Side-chain changes in a nanobody against an archaeal Roadblock/LAMTOR2 domain-containing protein

Target sequence: MTSWVHPSIVKAAIVGEVAAIEGVSWCAISSIEGFIHEVEGAPAMFLEGIGSLVPSILNTASILLSNIELGKPRIVTLNGVDGILVVATINDSYSIVCKTKKGANLGMVRKQIKIACENLLPLL

Starting nanobody (VHH) sequence: EVQLVESGGGLVQPGRSLTLSCAASGFTVSTYQMGWYRQAPGKQRELVAAILSTFIYYADSVKGRFTISRDNAKNSIYLQMNSLRPEDTALYYCAAQDVQSGIEYWGQGTQVTVSS

Predicted complex (target, then binder):
């Protein structure tokens, strides 16, 4: 019959646009179950150790924000000595996770992540 | 009820342009994969162009000549067809796919005939 574009190609393209920003090391979709999907910018094996940690970070953030009446987490930014990790919620089940080098344009990265979350929402 | 209504087909000379329109109702075009298919007599239906989220696909035979677009305010998609050739002659269908369920919806089609 007909051959539609597979949603995984579109998800990879959206994540790839974030990963293509100068200073971004990699970008991926993370599920609440701890699975890492649609990795762009790095081999998926490099992310094996962080899958379950992302939901833990978001859960802790959710508890904190709820206790101070700020609602659900939208974005969490962790500034490390050698770079930045950005986690942004897409919906209750999925988030985007992005690692940058030190000195990346965080404003541009966060803007593109917001766009990516909006574009990924109907696909997830 | 999902409906797709195509318009804009007709008879044109080679090298000329046409714009096809597809008005959708019963769903929001930005949340589905939208596409233009065509079927020439005696041939299989083929995907001409598709748009899903921000991703756009074109068949090689139309790349550079055809442009798909989406207008969310009018809940419509369009196919701008430039530099038309006799081999573009076909019945053109607007189609939609609910990505979550895989269910497809089809318009009735609009005829494009490119002839001297």
């Amino acid at each position: 019959m007909t051959s539609w574009v597979h949603p995984s190609i579109v998800k990879a393209a959206i994540v790839g646009e974030v990963a293509a920003i100068e200073g971004v090391s990699w970008c991926a979709i993370s599920s609440i179950e701890g699975f890492i999907h649609e990795v762009e910018g790095a081999p998926a094996m490099f992310l094996e150790g962080i899958g379950s940690l992302v939901p833990s970070i978001l859960n802790t953030a959710s508890i904190l924000l709820s206790n101070i009446e700020l609602g659900k987490p939208r974005i969490v930014t962790l500034n490390g000595v050698d770079g930045i990790l950005v986690v942004a919620t897409i919906n209750d089940s999925y988030s985007i996770v992005c690692k940058t080098k030190k000195g990346a344009n965080l404003g541009m990265v966060r803007k593109q992540i917001k766009i990516a979350c909006e574009n990924l929402l109907p696909l997830l | 009820e999902v409906q797709l209504v195509e318009s804009g087909g007709g008879l044109v000379q080679p090298g000329r342009s046409l714009t096809l329109s597809c008005a959708a109702s019963g769903f929001t075009v930005s949340t589905y994969q939208m596409g233009w298919y065509r079927q020439a007599p005696g041939k299989q239906r083929e995907l001409v162009a598709a748009i899903l989220s921000t991703f756009i696909y074109y068949a090689d035979s139309v790349k550079g000549r055809f442009t798909i677009s989406r207008d969310n305010a009018k809940n419509s998609i369009y196919l701008q067809m430039n530099s038309l050739r006799p081999e573009d002659t076909a019945l053109y269908y607007c189609a939609a796919q609910d990505v979550q369920s895989g269910i497809e919806y089809w318009g009735q089609g609009t005829q494009v005939t490119v002839s001297s």

The site combines the target's N-terminal loop (M1 to V5), a hydrophobic helical surface (P7, I9, V10, A13, I14) and its C-terminal end (helical N119, P122 and L123, then L124). Numbering runs sequentially along each chain and follows no antibody scheme.

All structures and binding outcomes here are computed predictions, not measurements. Each variant is made from and compared with the template, the best design so far, initially the starting nanobody. Changed positions always belong to the nanobody.

1. What follows from Q to H at position 97, where the CDR3 glutamine rests against target W4? Prediction: The change greatly diminishes binding. The model finds no reliable pose, which suggests that a rigid imidazole fits beside the tryptophan less well than a flexible glutamine.

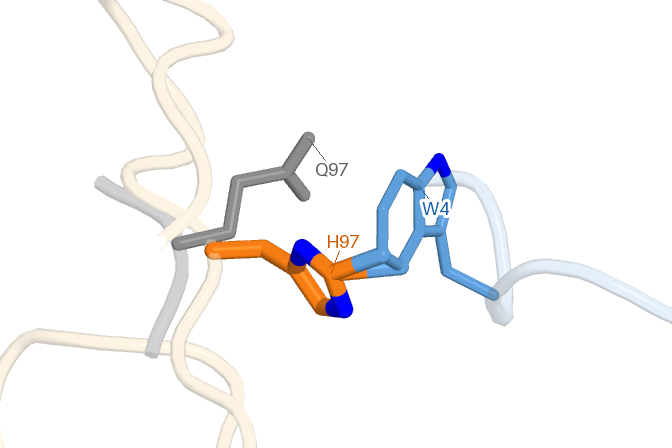
Q to H at position 97 beside target W4, with the old side chain gray, the new one orange and the target blue. Each close-up shows one of several predicted models, with close polar atoms joined by dashes; the text goes by what most predictions agree on, which may be fewer bonds.

2. Q33 in CDR1 touches target W4 and V5 and hydrogen-bonds to the V5 backbone, while S53 in CDR2 bonds to the backbone of target N119. How do Q to V at position 33 and S to N at position 53 fare together? Prediction: Binding is expected to diminish sharply. No dependable complex emerges. Both backbone bonds may be lost, but the effects of the two changes cannot be separated.

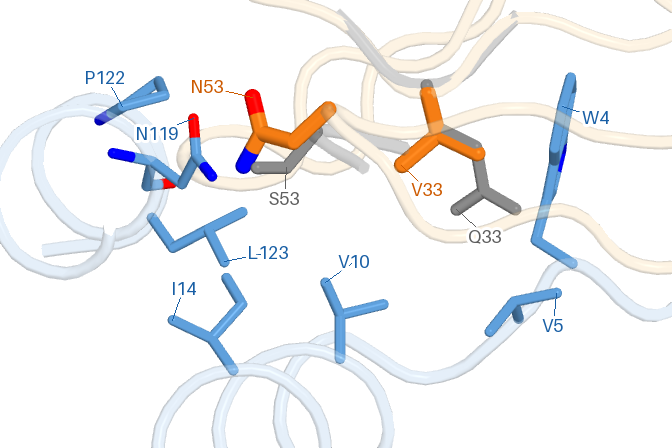
Q to V at position 33 and S to N at position 53, laid onto the template's pose near target W4, V5 and N119.

3. What about F to Y at position 55, whose CDR2 ring lies on target V5, I9 and V10? Prediction: This boosts binding, and the variant becomes the template. Tyrosine keeps those contacts and also reaches target A13, so its hydroxyl probably extends the fit along the helix.

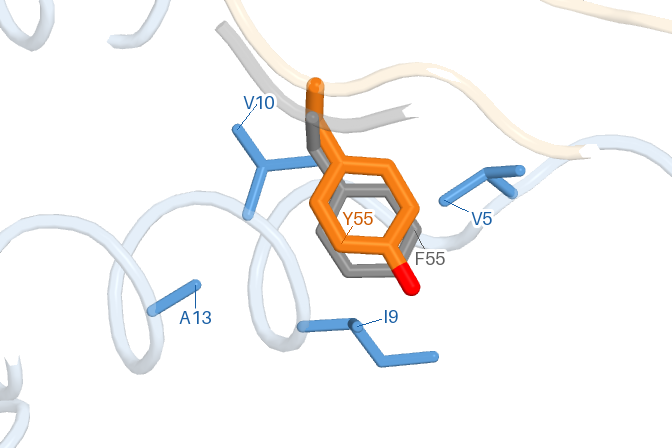
F to Y at position 55, with target V5, I9, V10 and A13.

4. In this template, Y57 in CDR2 contacts target V5, and Q100 in CDR3 grazes target P122, L123 and L124. What comes of Y to W at position 57 with Q to H at position 100? Prediction: The pair is predicted to boost binding, and both changes carry forward. W57 still meets target V5, while H100 hydrogen-bonds to the target's P122 backbone and lies against L123 and L124. A closer hold on the C-terminus is a plausible reason, although either change could be responsible.

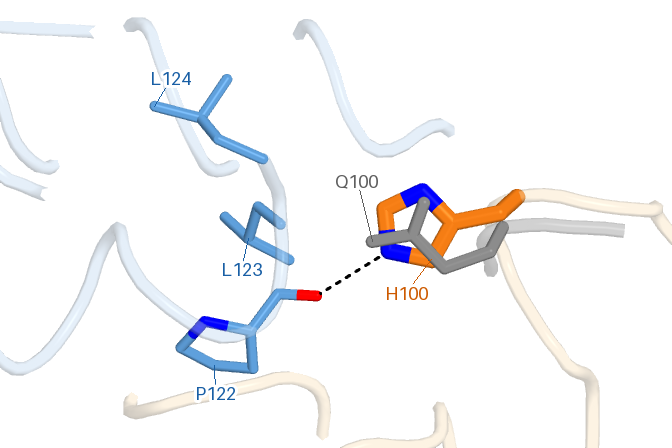
Q to H at position 100, with target P122, L123 and L124.

5. S53 bonds to the target's N119 backbone, and A96 in CDR3 only brushes target W4. What is the effect of S to L at position 53 plus A to F at position 96? Prediction: Modelled binding diminishes greatly. The nanobody cannot be placed with confidence. Leucine has no hydroxyl for the bond, and phenylalanine may crowd the base of CDR3.

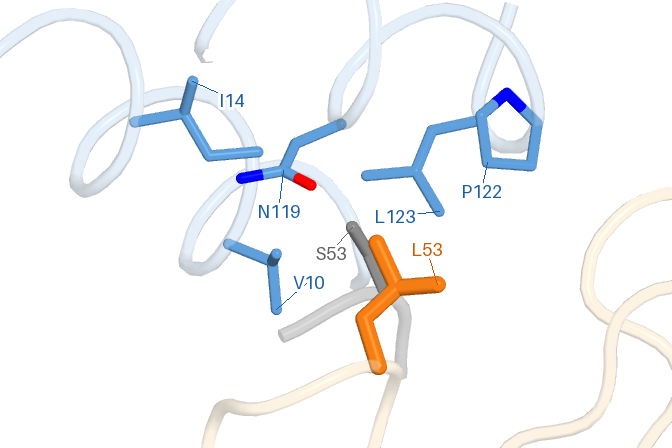
S to L at position 53, among target V10, I14, N119, P122 and L123.

6. Does S to T at position 101, a CDR3 residue without lasting target contact, alter binding? Prediction: Binding stays about the same, and the template is kept. Threonine finds no stable partner either, which is probably why its extra methyl group matters little.

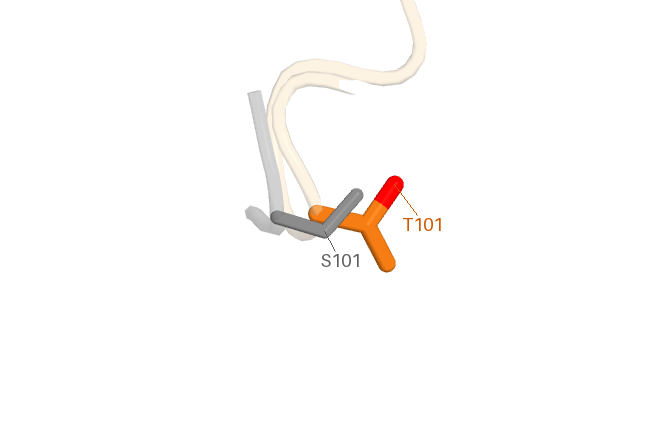
S to T at position 101, with no target residue near enough to draw.

7. L52 in CDR2 sits against target P7, V10 and L123, and A95 in CDR3 against target W4. What happens with L to F at position 52 and A to V at position 95? Prediction: Together they diminish binding steeply. No convincing pose results. Both add bulk where the surfaces already meet, so either may overfill its space.

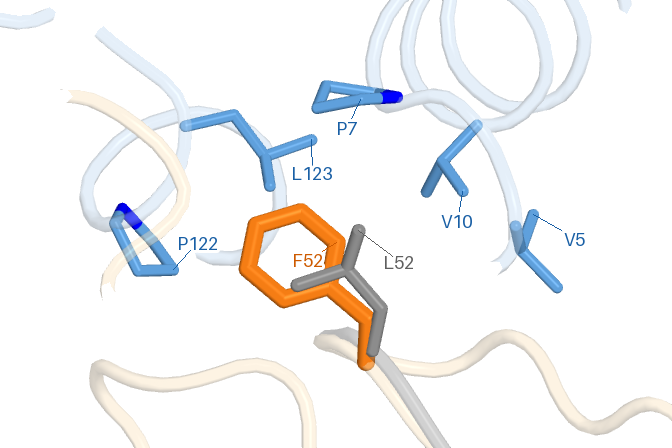
L to F at position 52, laid onto the template's pose near target P7, V10 and L123.

8. Q33 contacts target W4 and V5 and bonds to the V5 backbone, while its neighbor M34 scarcely reaches W4. How does Q to Y at position 33 with M to I at position 34 compare? Prediction: Computed binding is much diminished. The model settles on no trustworthy arrangement. Tyrosine may be unable to reproduce the amide's bond, and isoleucine could disturb the packing beneath CDR1.

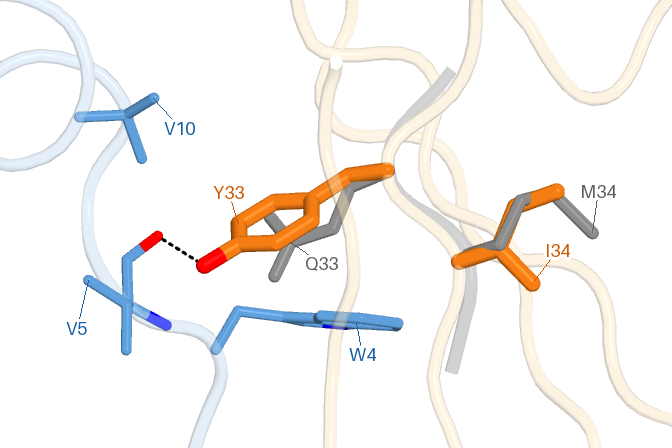
Q to Y at position 33 and M to I at position 34, with target W4, V5 and V10.

9. S53 bonds to the target's N119 backbone, and Y55 covers target V5, I9, V10 and A13. What do S to T at position 53 and Y to M at position 55 do? Prediction: They diminish binding by a wide margin. T53 touches target N119 and L123 but lacks the bond despite its hydroxyl, and M55 retains only target V10. The missing bond and the reduced helix coverage may both contribute.

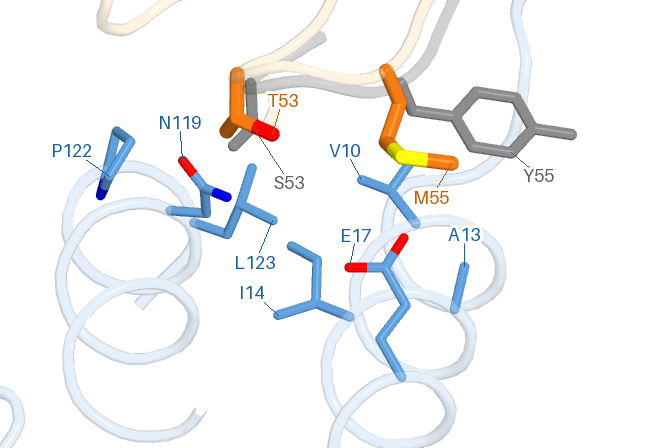
S to T at position 53 and Y to M at position 55, near target V10, A13, N119 and L123.

10. How does Q to R at position 33 fare alone, replacing the glutamine that contacts target W4 and V5 and bonds to the V5 backbone? Prediction: Arginine is expected to diminish binding severely. There is no reliable pose. Arginine can donate hydrogen bonds, but its length and charge probably suit this spot poorly.

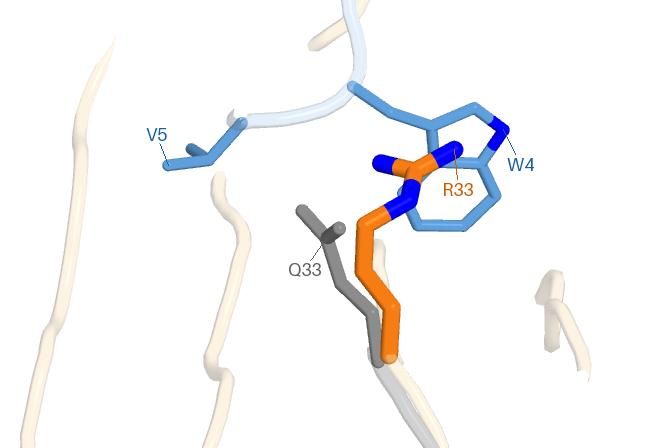
Q to R at position 33, laid onto the template's pose beside target W4 and V5.

11. And Q to L at position 33, replacing that same contact with target W4 and V5? Prediction: Binding again diminishes greatly. The complex is left uncertain. Leucine is near glutamine in size, yet its side chain cannot hydrogen-bond, so the position appears to need a neutral amide of just this reach.

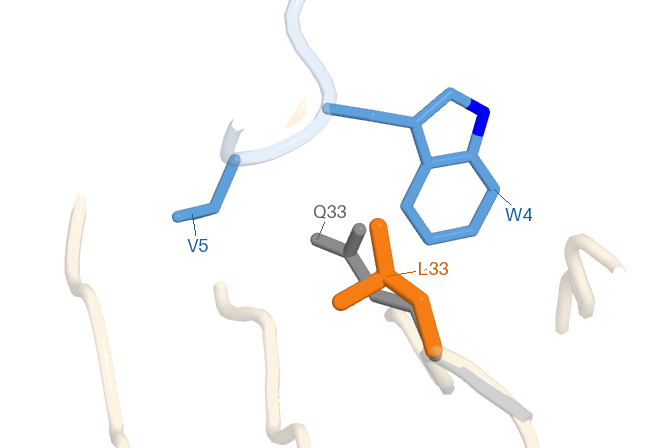
Q to L at position 33, laid onto the template's pose beside target W4 and V5.

12. What results from S to D at position 53, where serine bonds to the target's N119 backbone? Prediction: The change strongly diminishes binding. No credible pose is found. A likely reason is that charged aspartate cannot donate a bond to a backbone carbonyl and is costly to bury near hydrophobic residues.

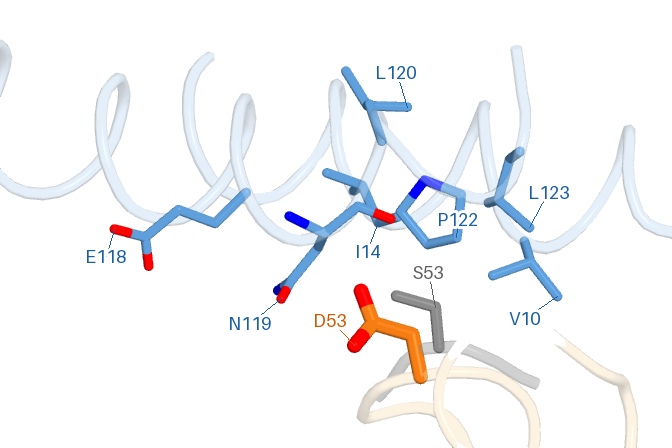
S to D at position 53, near target V10, I14, E118, N119 and L123.

13. What if that serine, bonded to target N119, instead undergoes S to Q at position 53? Prediction: Modelled binding diminishes. Q53 lies against target N119, P122 and L123 without the backbone bond, and the nanobody's T54 loses contact with N119. The neutral, flexible chain seems to be accommodated, but its packing apparently does not repay those losses.

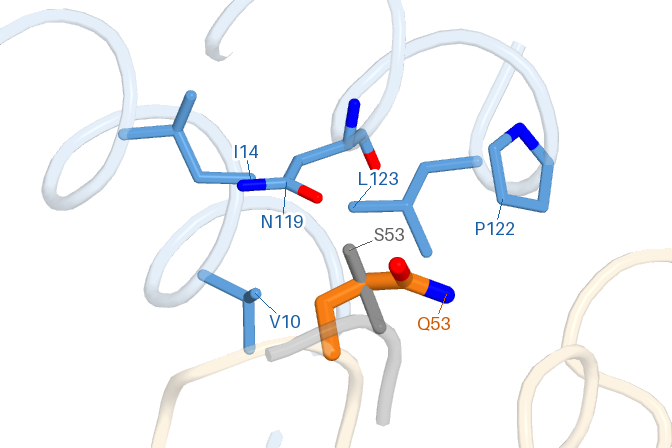
S to Q at position 53, with target V10, I14, N119, P122 and L123.

14. T54 in CDR2 leans on target N119. How does binding respond to T to S at position 54? Prediction: Serine is predicted to boost binding, and this variant becomes the template. S54 keeps the contact and adds a hydrogen bond to target N119, perhaps because the hydroxyl turns more freely without a neighboring methyl group.

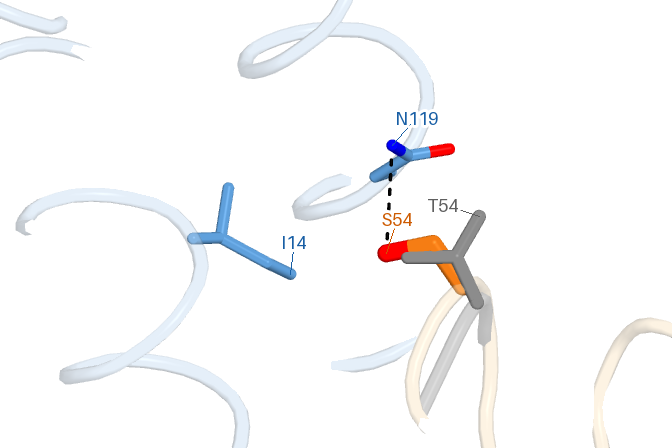
T to S at position 54, with target I14 and N119.

15. What does T to I at position 31 do, where the CDR1 threonine just skims target P122? Prediction: It leaves binding essentially unchanged and is not carried forward. I31 now rests on target P122, and the nanobody's L47 meets target S3. The contacts do not explain why no benefit follows.

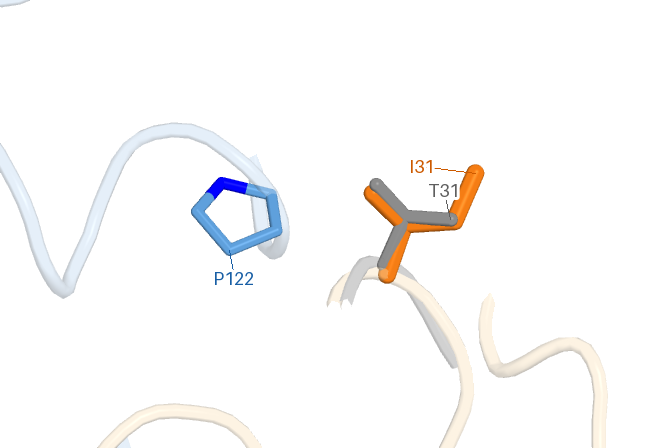
T to I at position 31, beside target P122.

16. In the current template, W57 contacts target M1 and V5, and Q97 contacts target W4. What follows from W to V at position 57 with Q to L at position 97? Prediction: The pair diminishes binding, so the template stands. V57 keeps target V5 but loses M1, L97 still meets target W4, and the nanobody's L47 gains target S3. Losing the broad ring or the polar amide could account for the decline.

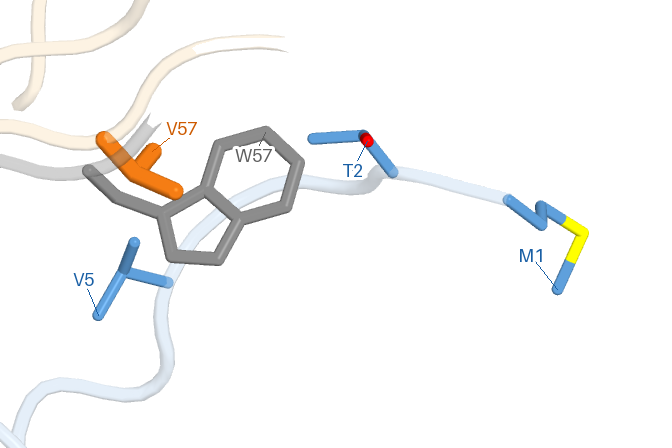
W to V at position 57, with target M1, T2 and V5.

The best design overall is variant 14, which is predicted to bind far better than the start. It carries F to Y at position 55, Y to W at position 57, Q to H at position 100 and T to S at position 54.

Final sequence: EVQLVESGGGLVQPGRSLTLSCAASGFTVSTYQMGWYRQAPGKQRELVAAILSSYIWYADSVKGRFTISRDNAKNSIYLQMNSLRPEDTALYYCAAQDVHSGIEYWGQGTQVTVSS

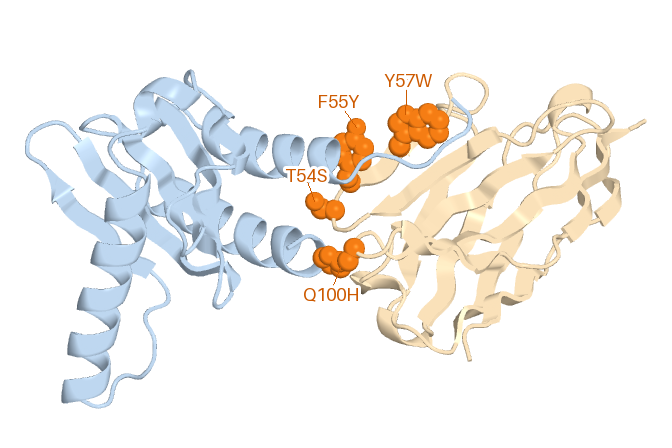
The whole final complex, with the target pale blue, the nanobody pale orange and side chains that differ from the start as orange spheres.

The predictions favor a binder that holds both ends of the target chain and covers the helix between them. Target W4 is surrounded by the nanobody's Q33, Y37, A95, Q97 and E104, with hydrogen bonds from Y37 and E104, although those two are never varied. Glutamine is favored at position 97 and at position 33, where it bonds to the target's V5 backbone. The hydrophobic surface suits tyrosine at 55, alongside leucine at 52 and a broad aromatic ring at 57. At the target's C-terminal end, small serines at 53 and 54 bond to N119, and histidine at 100 bonds to the P122 backbone. The preferences at 52, 57, 95 and 100 rest only on paired changes.

The predictions argue against replacing Q33 or S53, placing histidine at 97, or enlarging 52 and 95 together, and the changes tried at 31 and 101 offer little. Above all, they favor keeping the hydrogen bonds to the target's backbone over trading them for extra packing.